The starting design is a 68-residue helical minibinder that lays its first and third helices against a CPCC family cysteine-rich protein from Ruminococcus.

Target sequence: MKVEKIQEYDIVKIKENGVVGTVVDIYSTKERKFYTVEDDARNADGGFDLYTCTEEQIEKVMNMEEMKCPCCGKRTVSEYDICDVCNWENDPVQLANPKLKGGANEMSLQEAIEAFKNGKEVK

Starting design: SYLKIRMYPMLFKMGMHRIIYTAKNKEEEIRALKEFYRLVDRYVPIPRLREKLLEIVAKHIEKVERRQ

This is the structural model for those sequences.
């Protein structure tokens, strides 16, 4: 996977002013892409300032880990997300140990893959 | 400061792991998850990340509640 792309929920630093914030929106015009960055620090009013940035104005500090669902491959899920296609919960322990039952899911990853292929419930 | 920002996803993973793999029964797991929900709500300051993590915990609680 290429890691250069900035995604929603990435933590970034605004180069000009040093603000560290979270990407809360990404949108494009026909000319260019813009990133709305929410300041992680509270402002004087107790809220969070928003900045409109281009890719050149920010640098990625951290990203939220996402992957294709290991059971069905049809959705992008973060850790412990429940896939809305196959119902597999993305437990990193069961991912690393595909025969392990009784984690976030009652069945193992191997069992869930087989169940999904056969149109049976993943639980 | 970079490590501090990264802490919330790692601490969340560790909390979920601990509860799922050490709870003695369904009732204890649900109780611990509800307390964890309150901790995430109180201590994760980034609103969109907080909302995402709370949704994960809530959906897991519902799943555990439906177990036989």
């Amino acid at each position: 996977m290429k890691v250069e792309k900035i995604q929603e929920y990435d933590i970034v630093k605004i180069k000009e002013n040093g603000v560290v914030g979270t990407v809360v929106d990404i949108y494009s015009t026909k000319e260019r892409k813009f990133y709305t960055v929410e300041d992680d620090a509270r402002n004087a009013d107790g809220g969070f300032d928003l900045y409109t940035c281009t890719e050149e104005q920010i640098e990625k500090v951290m990203n939220m880990e996402e992957m294709k669902c290991p059971c069905c491959g049809k959705r992008t899920v973060s850790e412990y997300d429940i896939c809305d296609v196959c119902n597999w919960e993305n437990d990193p322990v069961q991912l690393a140990n595909p025969k392990l039952k009784g984690g976030a899911n009652e069945m193992s990853l191997q069992e869930a893959i087989e169940a999904f292929k056969n149109g049976k419930e993943v639980k | 400061s970079y490590l501090k920002i990264r802490m919330y996803p790692m601490l969340f993973k560790m909390g979920m792991h601990r509860i799922i793999y050490t709870a003695k029964n369904k009732e204890e797991e649900i109780r611990a998850l509800k307390e964890f929900y309150r901790l995430v709500d109180r201590y994760v300051p980034i609103p969109r990340l907080r909302e995402k993590l709370l949704e994960i915990v809530a959906k897991h609680i519902e799943k555990v509640e439906r177990r036989q």

On helix 1, Met16 and Ile20 rest against target Tyr80, Tyr21 hydrogen-bonds to target Asp91, and Lys13 pairs with target Glu79. Helix 3 adds Ile56 beside target Tyr80, while His60 and Lys63 converge on target Glu89. All structures and outcomes here are computed rather than measured, so real binding may differ. Residues belong to the binder unless marked as the target's, and each mutant is compared with the parent sequence, the best design up to that point.

The first mutant changes arginine 6 to glutamate, lysine 59 to leucine, lysine 63 to leucine and arginine 67 to glutamine, and its computed affinity declines sharply. It cannot be placed reliably on the target. Leucine cannot reproduce Lys63's salt bridge to target Glu89 or its hydrogen bonds to target Ala104 and Asn105, which may contribute.

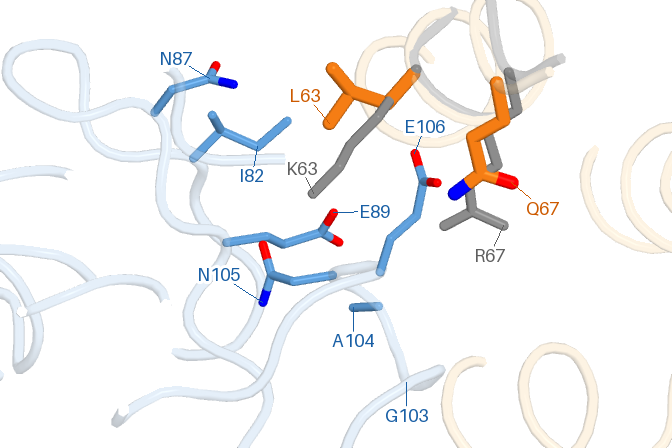
Lysine 63 to leucine and arginine 67 to glutamine near target Glu89, Ala104 and Glu106, with old side chains gray, new ones orange and target residues blue. Each close-up shows one of several predicted models, with close polar atoms joined by dashes; the text counts only contacts that most of the models share.

With histidine 17 to phenylalanine, isoleucine 56 to leucine and lysine 63 to serine, the predicted hold on the target loosens. Phe17 and Leu56 preserve their predecessors' packing, but Ser63 only grazes target Glu89 and Ala104, making its short, neutral side chain the likeliest cause.

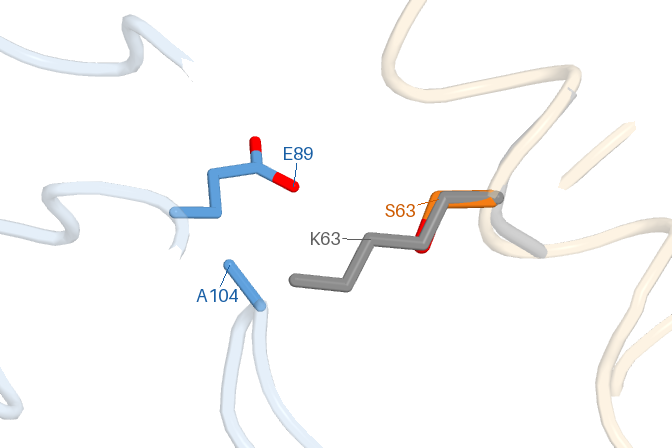
Lysine 63 to serine, beside target Glu89 and Ala104.

Applied together, isoleucine 5 to arginine, arginine 42 to lysine and glutamate 55 to arginine are modelled as binding-neutral. Position 5 leaves target Ile11 and Val20, and Lys52 trades target Asp81 for target Glu66, so those original contacts look dispensable. Positions 42 and 55 stay clear of the interface.

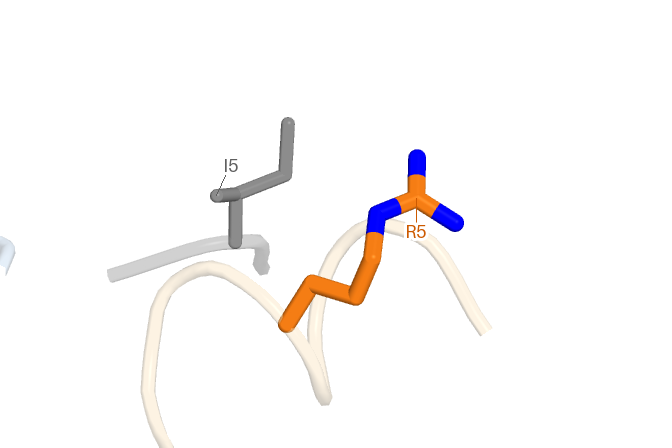
Isoleucine 5 to arginine, with no target residue close enough to draw.

For proline 9 to arginine, methionine 16 to isoleucine, proline 45 to serine and lysine 59 to tyrosine, affinity is estimated to be far below that of the parent sequence. No dependable bound arrangement emerges. Only Met16 has a firm contact beforehand, and branched isoleucine may fit target Tyr80 less well, though the swaps cannot be separated.

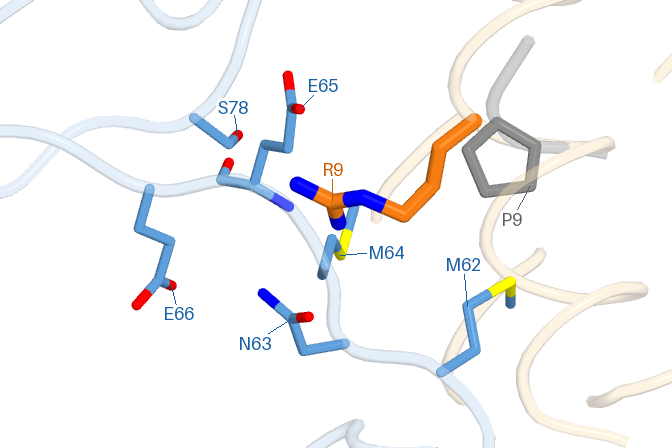
Proline 9 to arginine, near target Met64, Glu65 and Glu66.

In silico, isoleucine 5 to leucine, lysine 13 to glutamate, proline 45 to isoleucine and lysine 59 to asparagine leave affinity on par with the parent sequence. Glu13 replaces a salt bridge with a like charge beside target Glu79. Either that pairing matters little, or a new one between Arg6 and target Asp40 compensates.

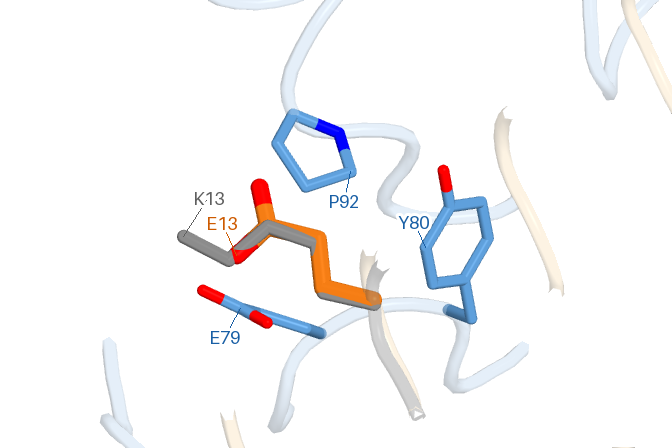
Lysine 13 to glutamate, with target Glu79, Tyr80 and Pro92.

With lysine 13 to phenylalanine, isoleucine 20 to valine, leucine 53 to asparagine and isoleucine 56 to valine, the modelled grip weakens. Phe13 reaches target Tyr80 but cannot pair with target Glu79, and the smaller Val20 loses target Tyr80 and Ala104. Thinner packing is a plausible cost.

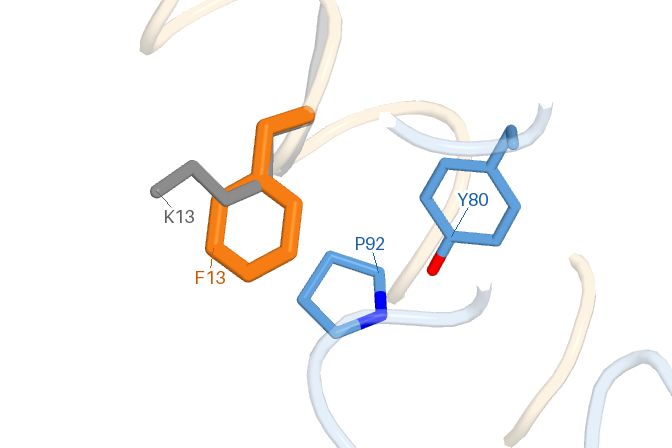
Lysine 13 to phenylalanine, beside target Tyr80 and Pro92.

Swapping arginine 48 to glutamine, isoleucine 56 to threonine, lysine 59 to isoleucine and histidine 60 to arginine is predicted to disfavor binding. The binder shifts, and Arg60 gains a salt bridge to target Glu89 and a hydrogen bond to the backbone of target Ala104. These gains may be outweighed by the more polar Thr56 against target Tyr80, or by position 48 releasing target Glu8.

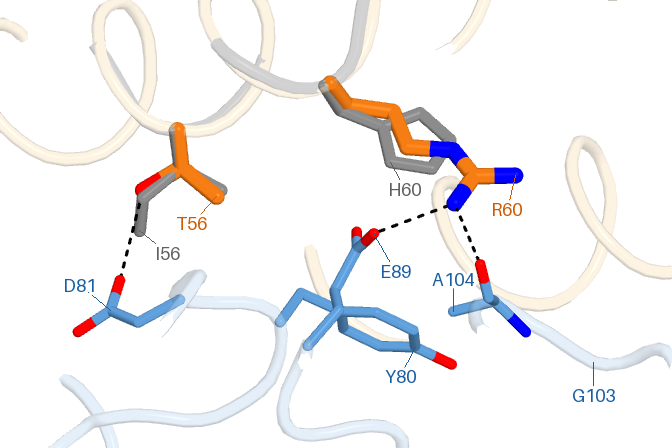
Histidine 60 to arginine and isoleucine 56 to threonine, with target Tyr80, Asp81, Glu89 and Ala104.

The mutant carrying proline 9 to lysine, arginine 48 to methionine, histidine 60 to arginine and arginine 67 to glutamate has an estimated affinity close to that of the parent sequence. Lys9 pairs with target Glu65 and Arg60 with target Glu89. Glu67, however, gives up a hydrogen bond to target Ala104 and faces the negative charge of target Glu106, perhaps cancelling the benefit.

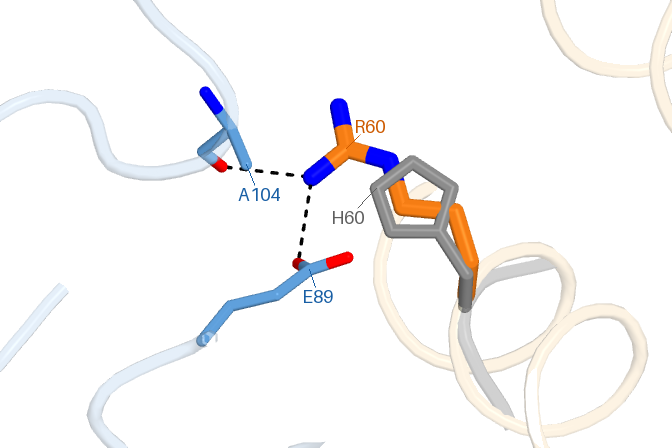
Histidine 60 to arginine, beside target Glu89 and Ala104.

After lysine 13 to arginine, isoleucine 46 to alanine, arginine 48 to methionine and leucine 53 to valine, computed affinity declines. The binder moves, and the salt bridges to target Glu79 and Glu8 disappear, even though position 13 stays positive. The smaller side chains at 46 and 53 might alter how the helices settle.

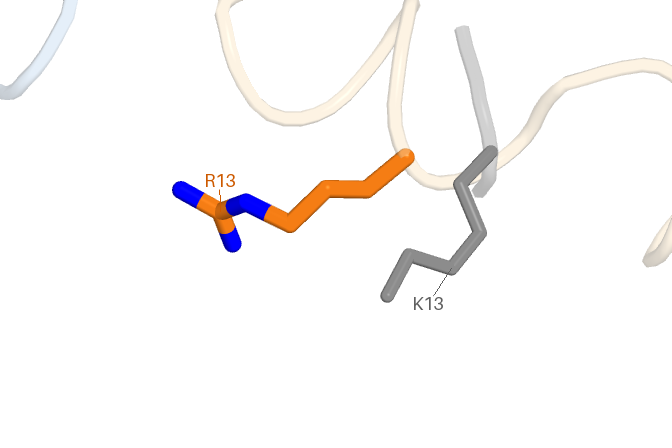
Lysine 13 to arginine, with no target residue in drawing range.

With proline 9 to arginine, arginine 48 to methionine, valine 57 to isoleucine and histidine 60 to arginine, the predicted hold tightens, and this mutant becomes the parent sequence. In an adjusted pose, Arg9 pairs with target Glu65, where proline offers no contact. Arg60 turns histidine's hydrogen bond with target Glu89 into a salt bridge and reaches the backbone of target Ala104, while Lys59 picks up target Asp81. Met48 and Ile57 make no lasting contact. Charge matching probably helps, but both arginines also occur in poorer mutants, so context matters.

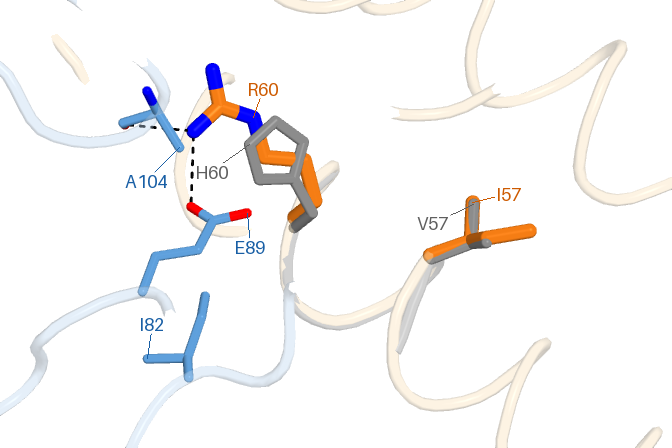
Histidine 60 to arginine and valine 57 to isoleucine, with target Ile82, Glu89 and Ala104.

Applied to this parent sequence, isoleucine 5 to arginine, arginine 18 to glutamate, phenylalanine 36 to leucine and glutamate 55 to arginine are expected to favor binding, and all are carried forward. None of the new side chains steadily touches the target, and position 5 lets go of target Tyr9. The gain seems indirect: the binder resettles, bringing Phe12 onto target Tyr80, Lys13 to target Asp10 and Met14 against target Tyr9.

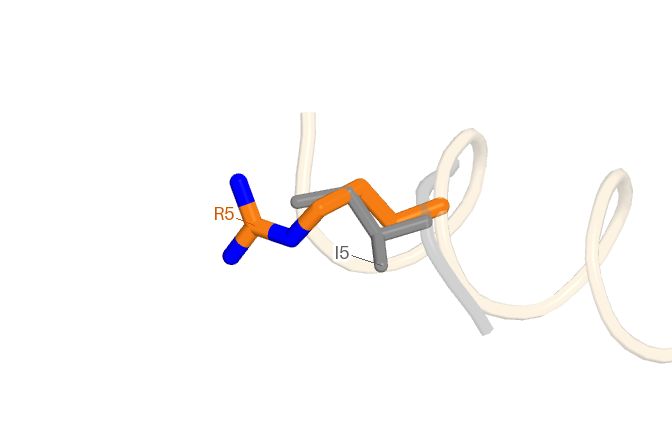
Isoleucine 5 to arginine, with no target residue near enough to show.

For methionine 14 to glutamine, isoleucine 20 to proline, lysine 52 to leucine and arginine 60 to asparagine, estimated affinity is much lower, and the binder's placement is uncertain. Proline probably distorts helix 1 where Ile20 meets target Tyr80, Gly103 and Ala104, and asparagine has no charge to offer target Glu89.

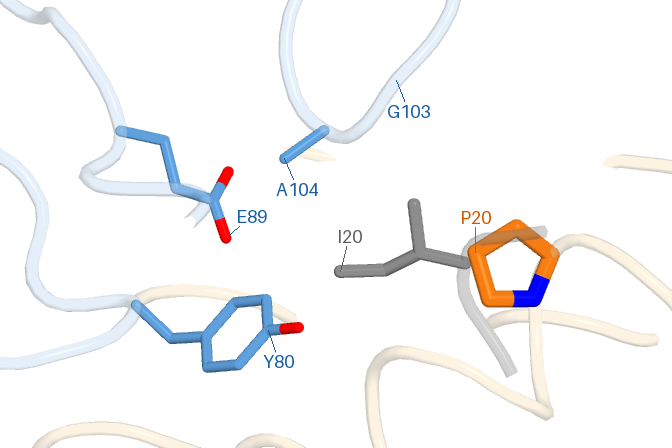
Isoleucine 20 to proline, near target Tyr80, Gly103 and Ala104.

In silico, lysine 52 to arginine, isoleucine 56 to leucine, arginine 60 to asparagine and lysine 63 to arginine reduce affinity steeply. Arg63 keeps a salt bridge to target Glu89, but Asn60 manages only hydrogen bonds. As the binder shifts, positions 12 and 56 both come off target Tyr80, suggesting a cost in packing as well as charge.

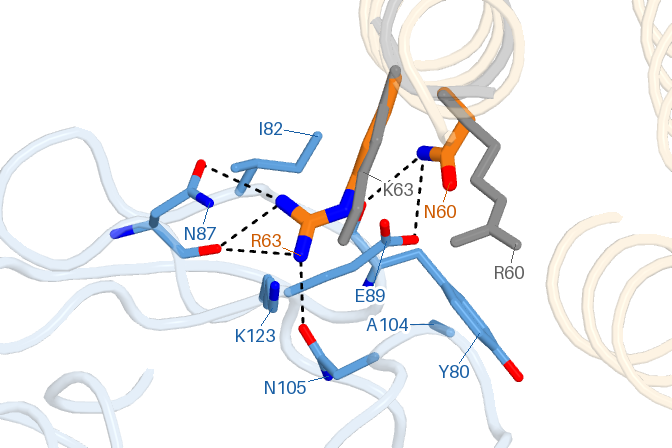
Lysine 63 to arginine and arginine 60 to asparagine, with target Tyr80, Asn87 and Glu89.

With arginine 6 to lysine, tyrosine 21 to alanine, arginine 60 to histidine and lysine 63 to arginine, the modelled hold loosens greatly. Ala21 loses tyrosine's hydrogen bond to target Asp91 and its packing against target Val93 and Gly103. His60 forfeits a salt bridge and Lys6 leaves target Gln7. Arg63's added bonds to target Asn87 apparently cannot compensate.

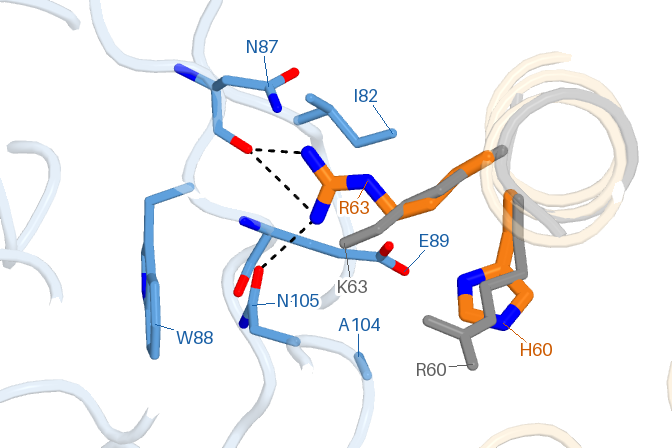
Lysine 63 to arginine and arginine 60 to histidine, with target Asn87, Glu89 and Asn105.

Together, arginine 9 to leucine, methionine 16 to alanine, lysine 52 to arginine and lysine 59 to arginine are predicted to disfavor binding. The pose changes, with Arg52 bridging to target Glu66 and Arg59 adding target Asp84. Yet Leu9 cannot pair with target Glu65 and Ala16 offers target Tyr80 less surface, losses that may matter more.

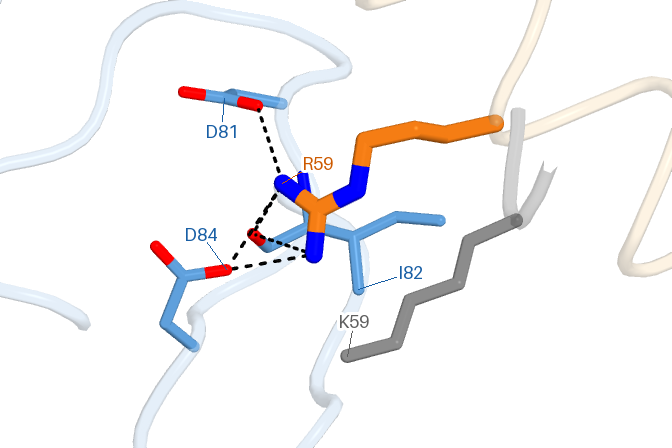
Lysine 59 to arginine, beside target Asp81, Ile82 and Asp84.

The mutant with proline 45 to aspartate, methionine 48 to glutamate and arginine 67 to methionine has a higher estimated affinity and becomes the parent sequence. The contacts do not explain this: none of the new residues engages the target, and position 67 loses its salt bridge to target Glu106. The links from Lys13 to target Asp10 and Met14 to target Tyr9 also lapse.

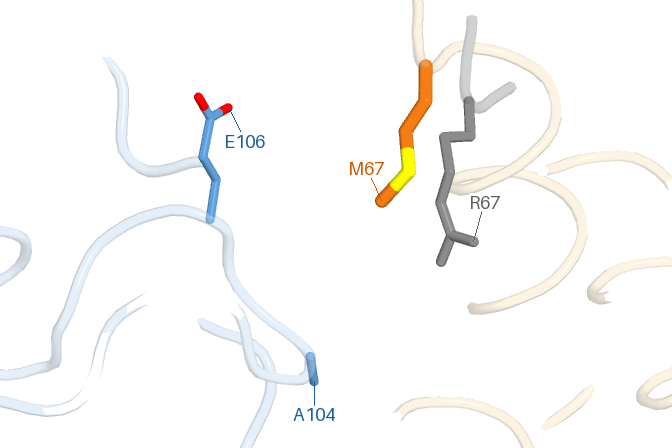
Arginine 67 to methionine, near target Ala104 and Glu106.

After arginine 5 to phenylalanine, methionine 10 to tryptophan, phenylalanine 12 to asparagine and lysine 63 to tyrosine, computed affinity falls sharply. Phe5 finds target Tyr9 and Thr22 in a shifted pose, but Asn12 leaves target Tyr80. Tyr63 still touches target Ile82 but makes none of lysine's polar bonds. Both losses plausibly contribute.

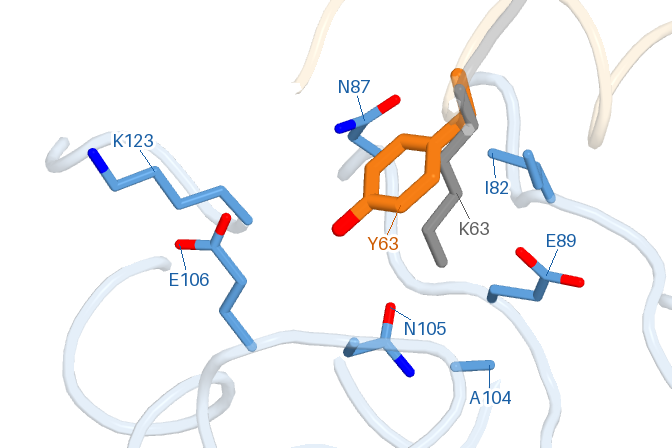
Lysine 63 to tyrosine, with target Ile82, Glu89, Ala104 and Asn105.

With glutamate 48 to arginine, isoleucine 57 to valine, arginine 60 to histidine and methionine 67 to arginine, the predicted hold slackens. Arg48 reaches target Glu38 as the binder moves, but positions 9, 59 and 60 lose salt bridges to target Glu79, Asp81 and Glu89, respectively. That appears to be a poor exchange.

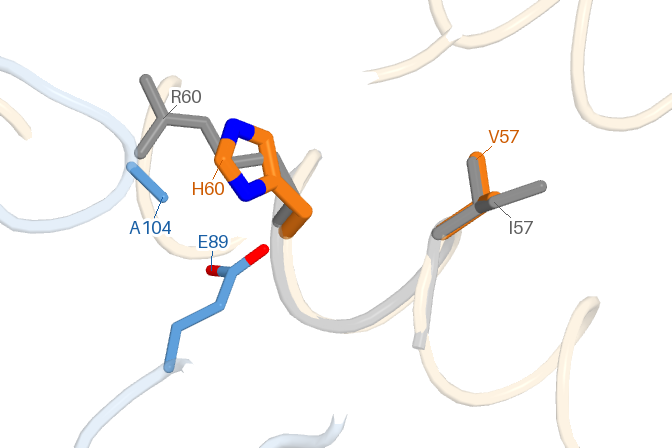
Arginine 60 to histidine and isoleucine 57 to valine, with target Glu89 and Ala104.

The best design overall is therefore the mutant that introduces Asp45, Glu48 and Met67, inheriting Arg5, Arg9, Glu18, Leu36, Arg55, Ile57 and Arg60. Its predicted binding is far better than the starting design's, and its interface is modelled with confidence.

Final design: SYLKRRMYRMLFKMGMHEIIYTAKNKEEEIRALKELYRLVDRYVDIPELREKLLRIIAKRIEKVERMQ

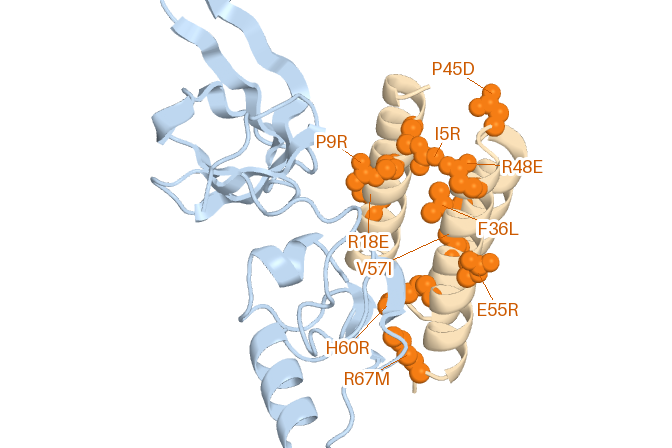
The final complex, with the target pale blue, the binder pale orange and side chains that differ from the start as orange spheres.

Because the swaps come in groups, the preferences of single positions are inferences. The predictions favor a hydrophobic cradle for target Tyr80, built from Phe12, Met16, Ile20 and Ile56, with Tyr21 nearby providing an aromatic ring and a hydrogen bond to target Asp91. Around this they favor long, positive side chains facing the target's acids: Arg9 at target Glu65 and Glu79, Lys59 at target Asp81, and above all Arg60 and Lys63 at target Glu89 and the backbone of target Ala104. Positions 5, 48 and 67 need no steady target contact.

The predictions argue against shrinking or reshaping the cradle, making it polar, or putting proline into it. Every mutant that replaces Lys63, even with arginine, or gives up Arg60 fares worse, and extra contacts elsewhere do not rescue those designs.